Reading a minibinder's interface with UPF0342 protein GX532_01655

The surface this binder covers is mostly helical, with greasy methionine, isoleucine and aromatic side chains lying among charged and polar ones. It belongs to the UPF0342 protein GX532_01655, from Bacillota. All structures and binding effects here are computed predictions, and experiment could contradict them.

Target sequence: MIYDQAHKLARAIRASSEYRDLKAAQKQLEKNEESQKVLHDFQAKQFEIQTLQMLGQEVSLEKKEEFEKMSEVLQFHPTVQDYLQAEYRMIKIMGDIQKIITDALGLDRFEVEE

Starting binder: SEEKREKIAKILKNAIKFFRLINIRLMIKLLLAEGEREENEDDEEKSAADRRAERVLRRLIDIVSEIIRVLKRLLRRVEQ

Here is the predicted structure of the unmutated complex.
């Protein structure tokens, strides 16, 4: 049954090292308010840059340099580094799963090429 | 004109990619919230708060998914 397979997929995701690493990284991050601020500031800048790219605008040299400086600060915050790395891995898995489903349904005939 | 259609299509493609990333991040937040609710099942107040957060996240995912569907429909019309 489709719902049985959906539940099996959800359990497989929760059993994955990617999910467990992300959950563990989140719990460590919750213990340190400075790290939470560093993460928040980094993700806010990342979102700003991604928005400019979505609008087709150039990212200024000032913004690129600011982001590089924020990235350098991450070396002093291993809990933030762990979280971002775990989040990236989860994003990739979730994206791959989504693509498998859309490919199977033929919905990708409206997709832009990878 | 063809140049105008190509520019609009590029904008739509970029927007679709952008909202897909947002939707994936929302799904990850939902997975984490569900994990928190399971750990807090014995705490009625925390469990209720977790359920409310999950409902908001599901609603946001639905909204973003609808945005993506509209953008794909527009892209199809532009590329005809």
């Amino acid at each position: 049954m489709i719902y049985d397979q959906a539940h099996k997929l959800a359990r497989a995701i929760r059993a994955s090292s990617e999910y467990r690493d992300l959950k563990a990284a989140q719990k460590q991050l919750e213990k340190n308010e400075e790290s939470q601020k560093v993460l928040h500031d980094f993700q806010a800048k990342q979102f700003e840059i991604q928005t400019l790219q979505m609008l087709g605008q150039e990212v200024s040299l000032e913004k690129k340099e600011e982001f590089e400086k924020m990235s350098e600060v991450l070396q002093f915050h291993p809990t933030v580094q762990d979280y971002l790395q775990a989040e990236y891995r989860m994003i990739k898995i979730m994206g791959d799963i989504q693509k498998i489903i859309t490919d199977a349904l033929g919905l990708d005939r409206f997709e832009v090429e990878e | 004109s063809e140049e105008k259609r190509e520019k609009i299509a590029k904008i739509l493609k970029n927007a679709i990619k952008f909202f897909r990333l947002i939707n994936i991040r929302l799904m990850i937040k939902l997975l984490l919230a569900e994990g928190e609710r399971e750990e807090n099942e014995d705490d009625e107040e925390k469990s209720a708060a977790d359920r409310r957060a999950e409902r908001v996240l599901r609603r946001l995912i639905d909204i973003v998914s609808e945005i993506i569907r509209v953008l794909k429909r527009l892209l199809r019309r532009v590329e005809q």

The binder has two helices, and the first makes nearly all the initial contacts. Its F18 lies against target F47, Q50, T51 and M54, its I28 against target M90, I91 and M94, and its L32 against target L22, K23 and Q26. Glutamates near the end of this helix pair with target R14, K23 and K27.

Every mutation is in the binder, in the first helix unless stated otherwise. Each mutant is built on and compared with the reference, the best design so far.

Problem: For predicted binding, is L31V an upgrade or a downgrade?

Solution: A downgrade. Binder L31 rests on target M94, whereas the shorter valine meets target Y19. Binder K72 also loses its salt bridge to target E111. Valine branches close to the backbone and suits helices less well than leucine, which may be the cost.

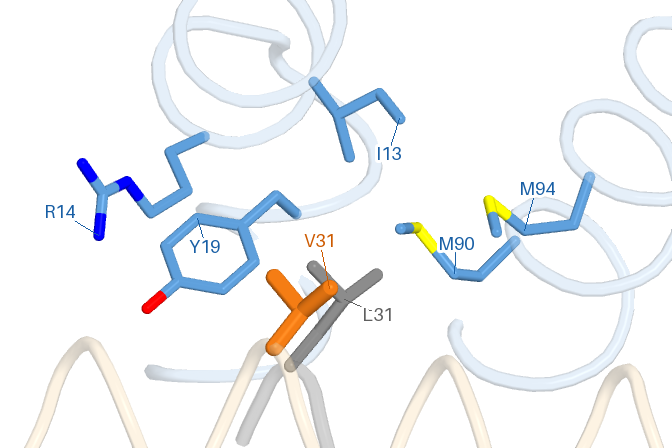
L31V near target Y19, M90 and M94, with the old side chain gray, the new one orange and target residues blue. The close-ups each come from a single predicted structure, whose polar contacts are dashed; a bond that most other predictions lack is treated as absent in the text.

Problem: Is the K13V, M27N, I28F mutant predicted to bind worse than the reference?

Solution: Yes, far worse, and it cannot be placed reliably on the target. Binder K13 has no lasting contact to lose, but M27 touches target M94, and I28 sits against target M90, I91 and M94. A polar asparagine and a bulky ring could each disrupt that greasy fit, though neither is tested alone.

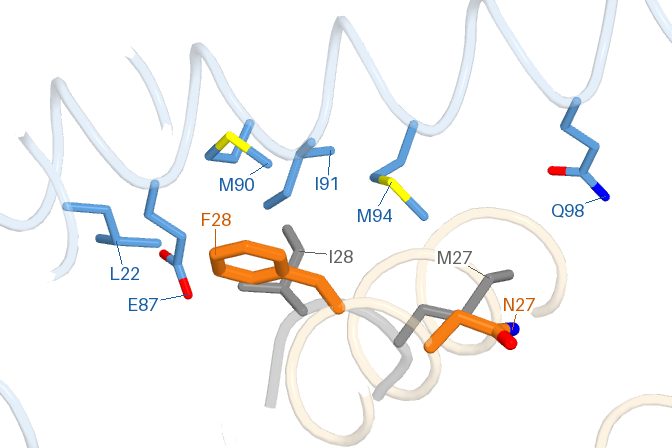
I28F and M27N near target M90, I91 and M94.

Problem: Is the expected binding of I22Y stronger or weaker?

Solution: Neither; about equal. Binder I22 only grazes target F47, and tyrosine settles against it more fully, while binder L31 leaves target M94. The larger ring seems to fit without a net benefit, so the reference stays.

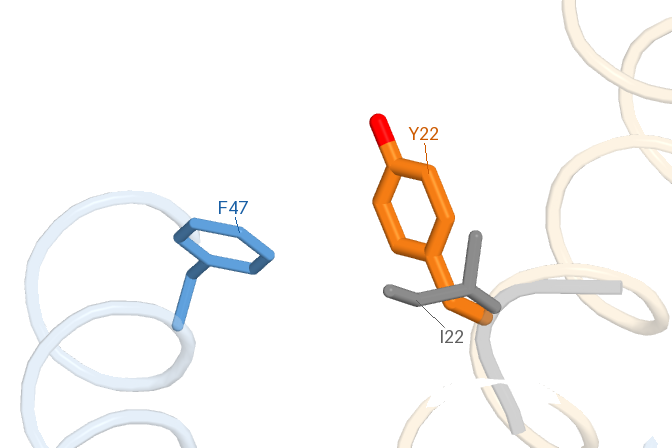
I22Y beside target F47.

Problem: F18L, L32G and E38S together: keep or toss, going by predicted binding?

Solution: Toss; it worsens. Leucine at 18 retains target F47, Q50 and M54 but loses T51. Glycine at 32 gives up target L22, K23 and Q26, merely brushing Y19. Serine at 38 drops the salt bridge to target R14, and binder E39 loses its own to target K23 and K27. Shrinking two hydrophobic side chains plausibly outweighs new contacts with target G56, V112 and E114.

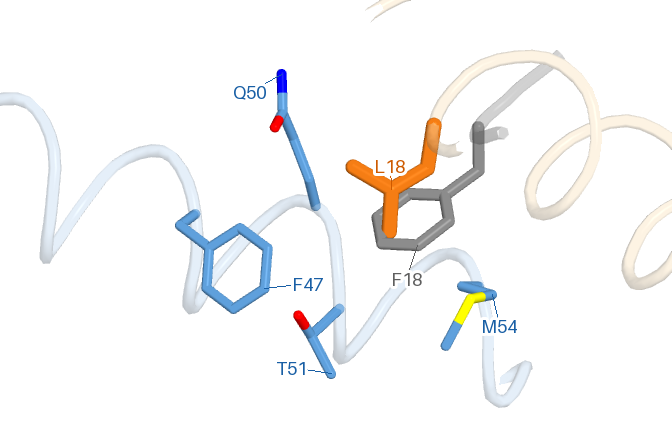
F18L among target F47, Q50, T51 and M54.

Problem: Do L21F, L32T and E34D add up to a predicted upgrade or downgrade?

Solution: A downgrade. Phenylalanine at 21 still meets target I91, and aspartate at 34 still pairs with target R14. Threonine at 32 holds target L22 and K23, adding a backbone hydrogen bond to K23, but loses Q26. Reduced cover there is one possible cause among the three changes.

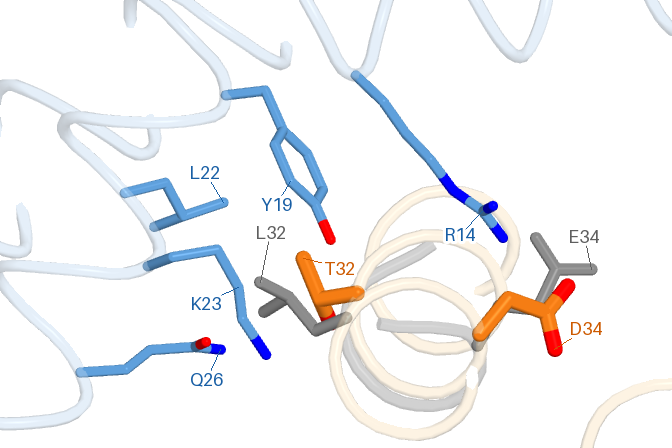
L32T and E34D near target R14, L22, K23 and Q26.

Problem: Does the I28F, L31D, E34A mutant bind worse than the reference in the model?

Solution: Yes, far worse, with no dependable bound arrangement. The mutations enlarge binder I28 against target M90, I91 and M94, put a charge where L31 meets target M94, and remove the acid that pairs with target R14. Both mutants carrying I28F fare this badly, suggesting crowding, although burying aspartate could also be costly.

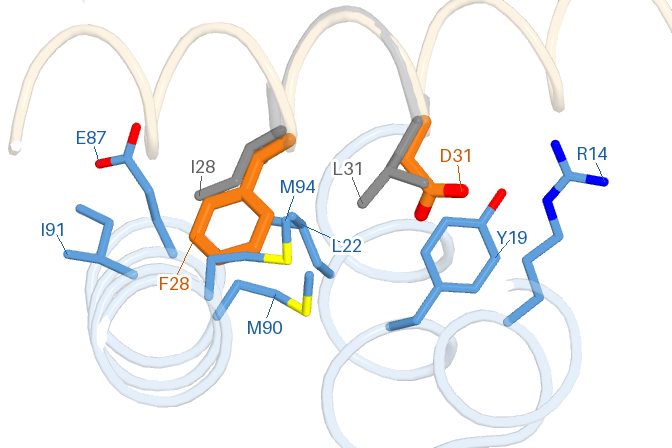
I28F and L31D, laid onto the reference's pose, near target Y19, M90, I91 and M94.

Problem: With F18G, E34Y and R76D, is predicted binding stronger or weaker?

Solution: Weaker. Glycine at 18 trades the ring's broad contact with target F47, Q50, T51 and M54 for a backbone hydrogen bond to Q50. Tyrosine at 34 only skims target R14, ending the salt bridge. Position 76, in the second helix, has no steady partner before or after. The missing ring is the likeliest explanation.

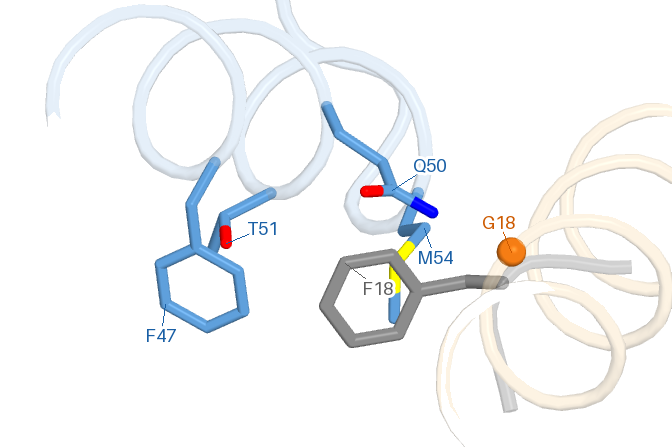
F18G facing target F47, Q50, T51 and M54.

Problem: E34I: keep or toss, on expected binding?

Solution: Either; binding is about the same, and the reference stays. Isoleucine cannot form the salt bridge from binder E34 to target R14 and hardly reaches it. Binder L75 picks up target F110, while L31 and K72 lose their partners. This bridge appears dispensable, perhaps because water competes well for exposed charges.

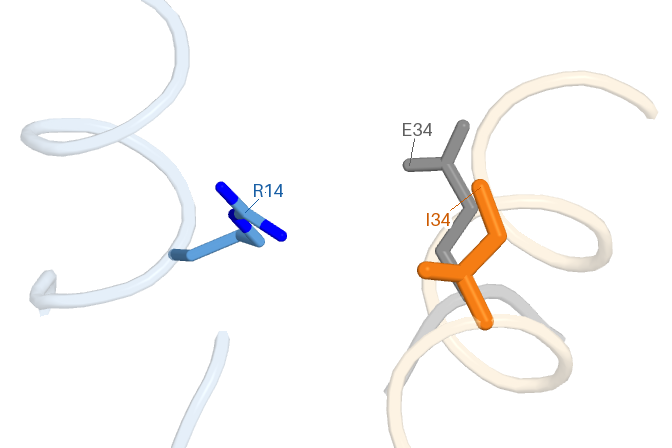
E34I beside target R14.

Problem: Is the K13R, R25M, E39M mutant a predicted upgrade or downgrade?

Solution: A downgrade. Arginine at 13 gains a contact with target V112. Methionine at 25 retains target I91 but loses the hydrogen bond to Q50. Methionine at 39 leans on target K27, where glutamate forms salt bridges to K23 and K27. Removing these charges may hurt, but the effects cannot be separated.

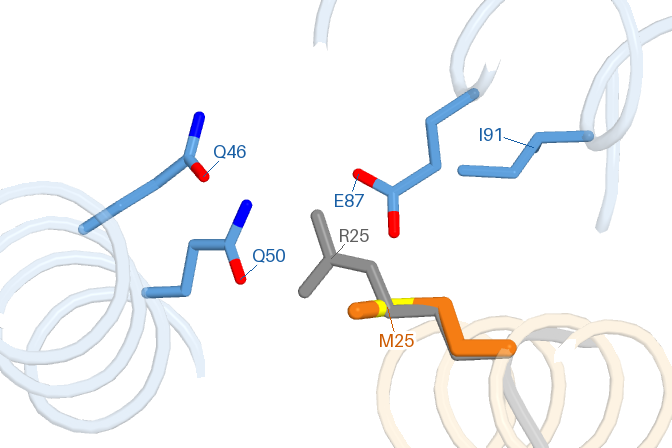
R25M near target Q50, E87 and I91.

Problem: Is the N14S, L31I, E39W mutant expected to bind worse than the reference?

Solution: Yes, worse. Serine at 14 largely withdraws from target M54, and tryptophan at 39 finds no steady partner in place of target K23 and K27. Isoleucine at 31 shifts from target M94 to Y19, as valine does. Both branch next to the backbone, hinting that this shape suits position 31 poorly.

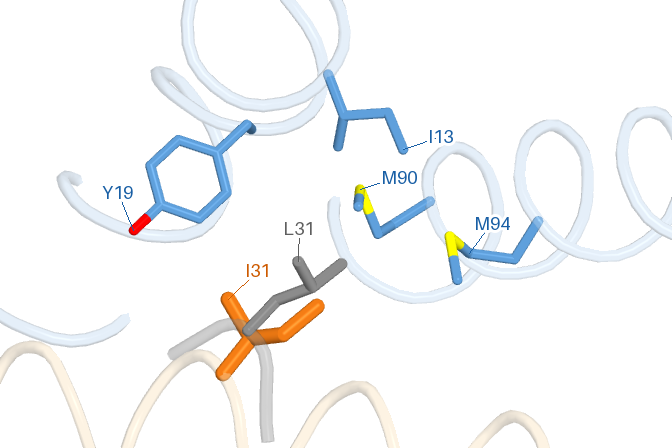
L31I near target Y19, M90 and M94.

Problem: Does E38P make modelled binding stronger or weaker?

Solution: Neither; about equal, so it is not adopted. Proline removes the salt bridge from binder E38 to target R14, and E39 loses target K23 and K27, while binder K72 gains target F110. Proline usually disrupts helices, but this end of the helix seems tolerant, and its salt bridges appear to add little.

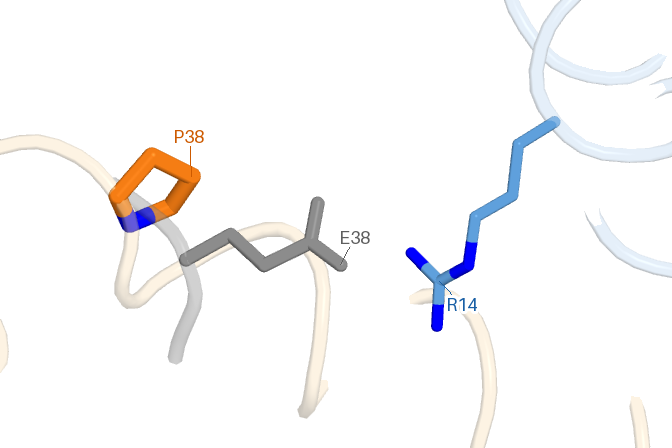
E38P near target R14.

Problem: R20T: keep or toss, as far as predicted binding goes?

Solution: Either; little changes, and the reference stays. Binder R20 pairs with target E111, whereas the short threonine just brushes target Q98. Binder K72 also lets go of E111, while R25 gains a salt bridge to target E87. The new pair may compensate, or E111 may simply matter little.

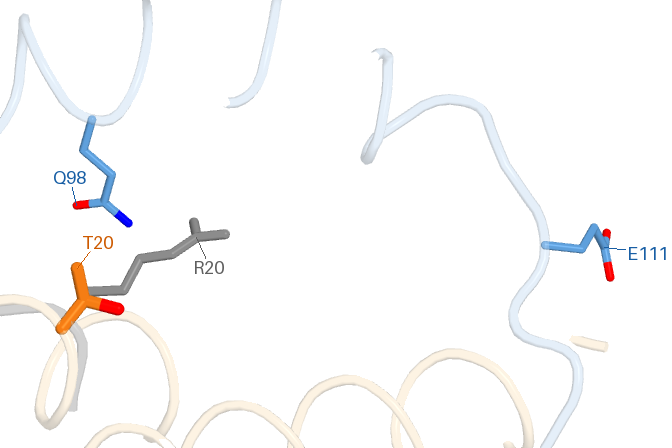
R20T near target Q98 and E111.

Problem: For computed binding, is F18Y an upgrade or a downgrade?

Solution: Neither; a sideways move that is not carried forward. Tyrosine preserves the contacts with target F47, Q50, T51 and M54 and adds a hydrogen bond to T51. Its hydroxyl must give up water to make that bond, which may cancel the gain. Alongside the leucine and glycine mutants, this suggests that the ring is what counts.

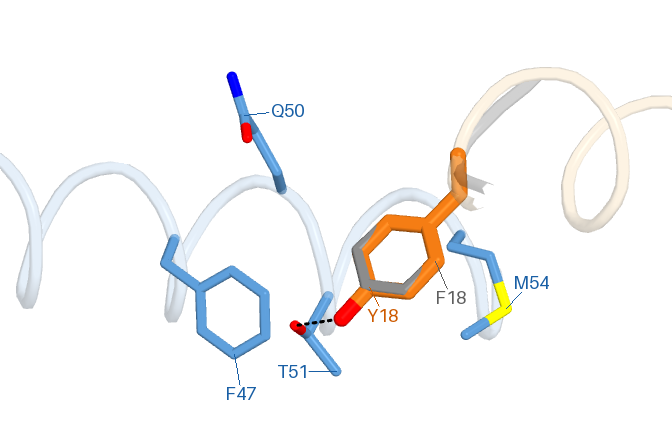
F18Y among target F47, Q50, T51 and M54.

Problem: Is G35D predicted to bind worse than the reference?

Solution: No, it is better, and it becomes the reference. Binder G35 scarcely meets target Y19 and K23. Aspartate nestles against both, hydrogen bonds to Y19 and forms salt bridges with target R14 and K23. A short acid seems well matched to this gap between positive charges. Binder E38 loses R14, and L31 moves from target M94 to Y19, so that shift alone is unlikely to explain the results for valine and isoleucine at 31.

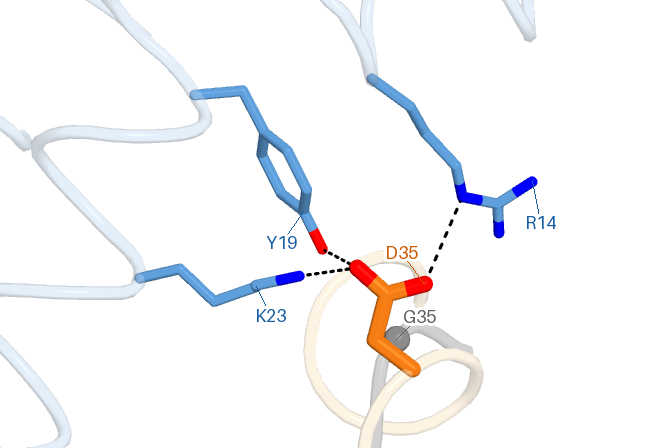
G35D among target R14, Y19 and K23.

Problem: With I11L, I22H and R25K added, is expected binding stronger or weaker?

Solution: Stronger, and all three join D35 in the new reference. Leucine at 11 lightly skims target L55 and G56 as well as M54. Histidine at 22 maintains contact with target F47 and adds a hydrogen bond to Q50. Lysine at 25 lies against target I91, as arginine does, and binder K17 gains target E114. Histidine's pairing of a ring with a polar group is an appealing explanation, but no mutant isolates it.

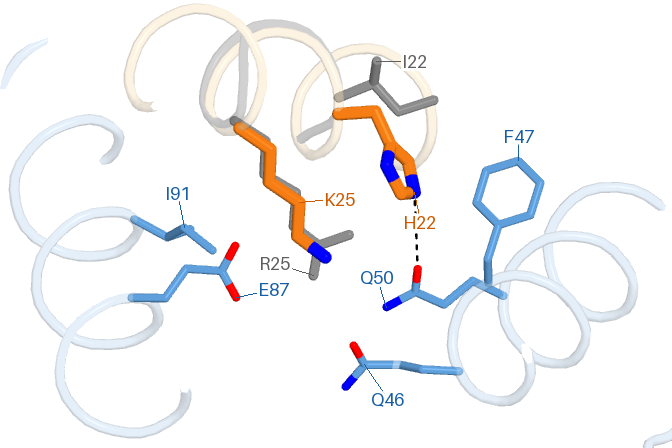
R25K and I22H near target F47, Q50 and I91.

Problem: E66Q, in the second helix: keep or toss, for predicted binding?

Solution: Either; binding is much the same, and the reference stands. Neither glutamate nor glutamine has a lasting target contact here, so the charge probably matters little. Binder K17 slips off target E114 without evident cost.

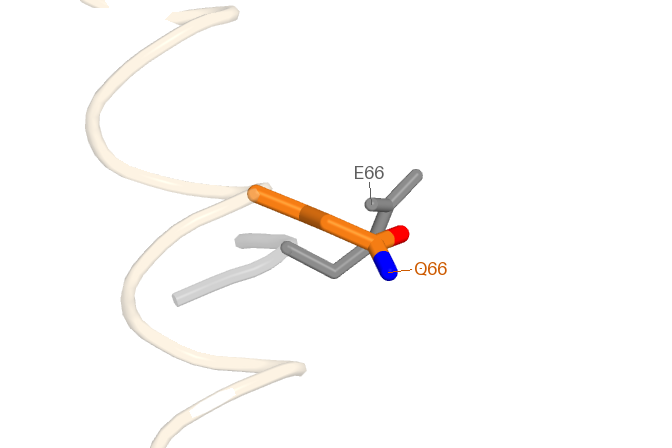
E66Q, with no target residue close enough to draw.

Problem: Is L71A, in the second helix, a predicted upgrade or downgrade?

Solution: Neither; a sideways move, so leucine stays. Position 71 has no steady hold on the target with either side chain, which probably explains why trimming it makes so little difference.

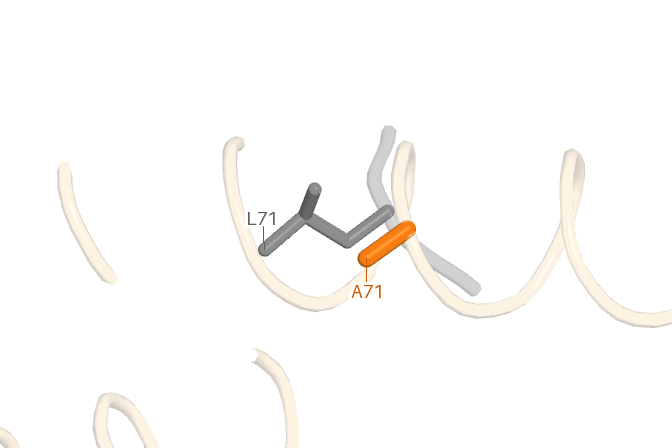
L71A, with no target residue within drawing range.

Problem: Is the F19M, I28V, E36S mutant modelled to bind worse than the reference?

Solution: Yes, worse. Methionine at 19 preserves contact with target M54. Valine at 28 retains target M90 but loses I91, as does binder L21, and binder N14 leaves target M54. Serine at 36 gives up a salt bridge to target K27, though it also avoids the like charge of target E30. Looser packing around I91 is a plausible cause.

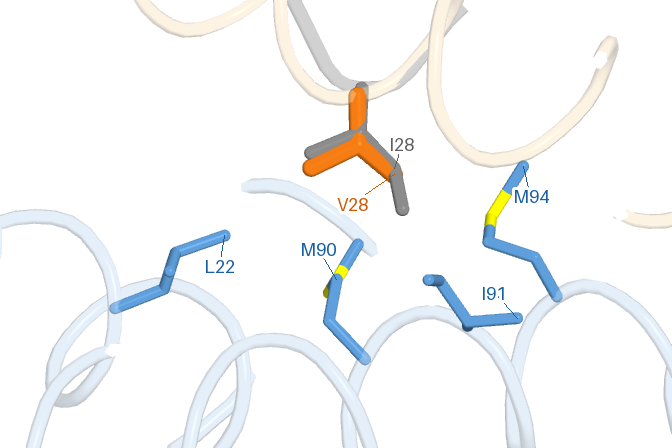
I28V near target M90, I91 and M94.

The best design overall carries G35D, I11L, I22H and R25K, and is predicted to bind far better than the starting binder.

Final binder: SEEKREKIAKLLKNAIKFFRLHNIKLMIKLLLAEDEREENEDDEEKSAADRRAERVLRRLIDIVSEIIRVLKRLLRRVEQ

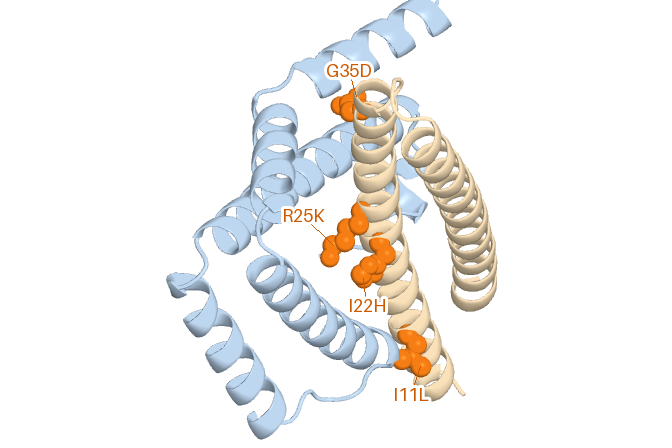
The final complex, with the target pale blue, the binder pale orange and side chains that differ from the start shown as orange spheres.

For this target, the predictions favor a helix with well-fitted hydrophobic side chains. Binder position 18 suits an aromatic ring against target F47, Q50, T51 and M54. Position 28 suits isoleucine against target M90 and I91, with L21 and I24 alongside, and positions 31 and 32 suit leucines near target Y19, L22 and K23. They also favor polar groups that fit closely: most clearly aspartate at 35 among target R14, Y19 and K23, and possibly histidine at 22 beside target F47 and Q50, which arrives together with L11 and K25.

The predictions argue against valine at 31 and, from combined mutations only, against isoleucine or aspartate there, resizing position 28, or shrinking 18 and 32. The charges at binder positions 20, 34 and 38 appear individually replaceable, and changes at 66 and 71, which make no steady target contact, offer no expected gain.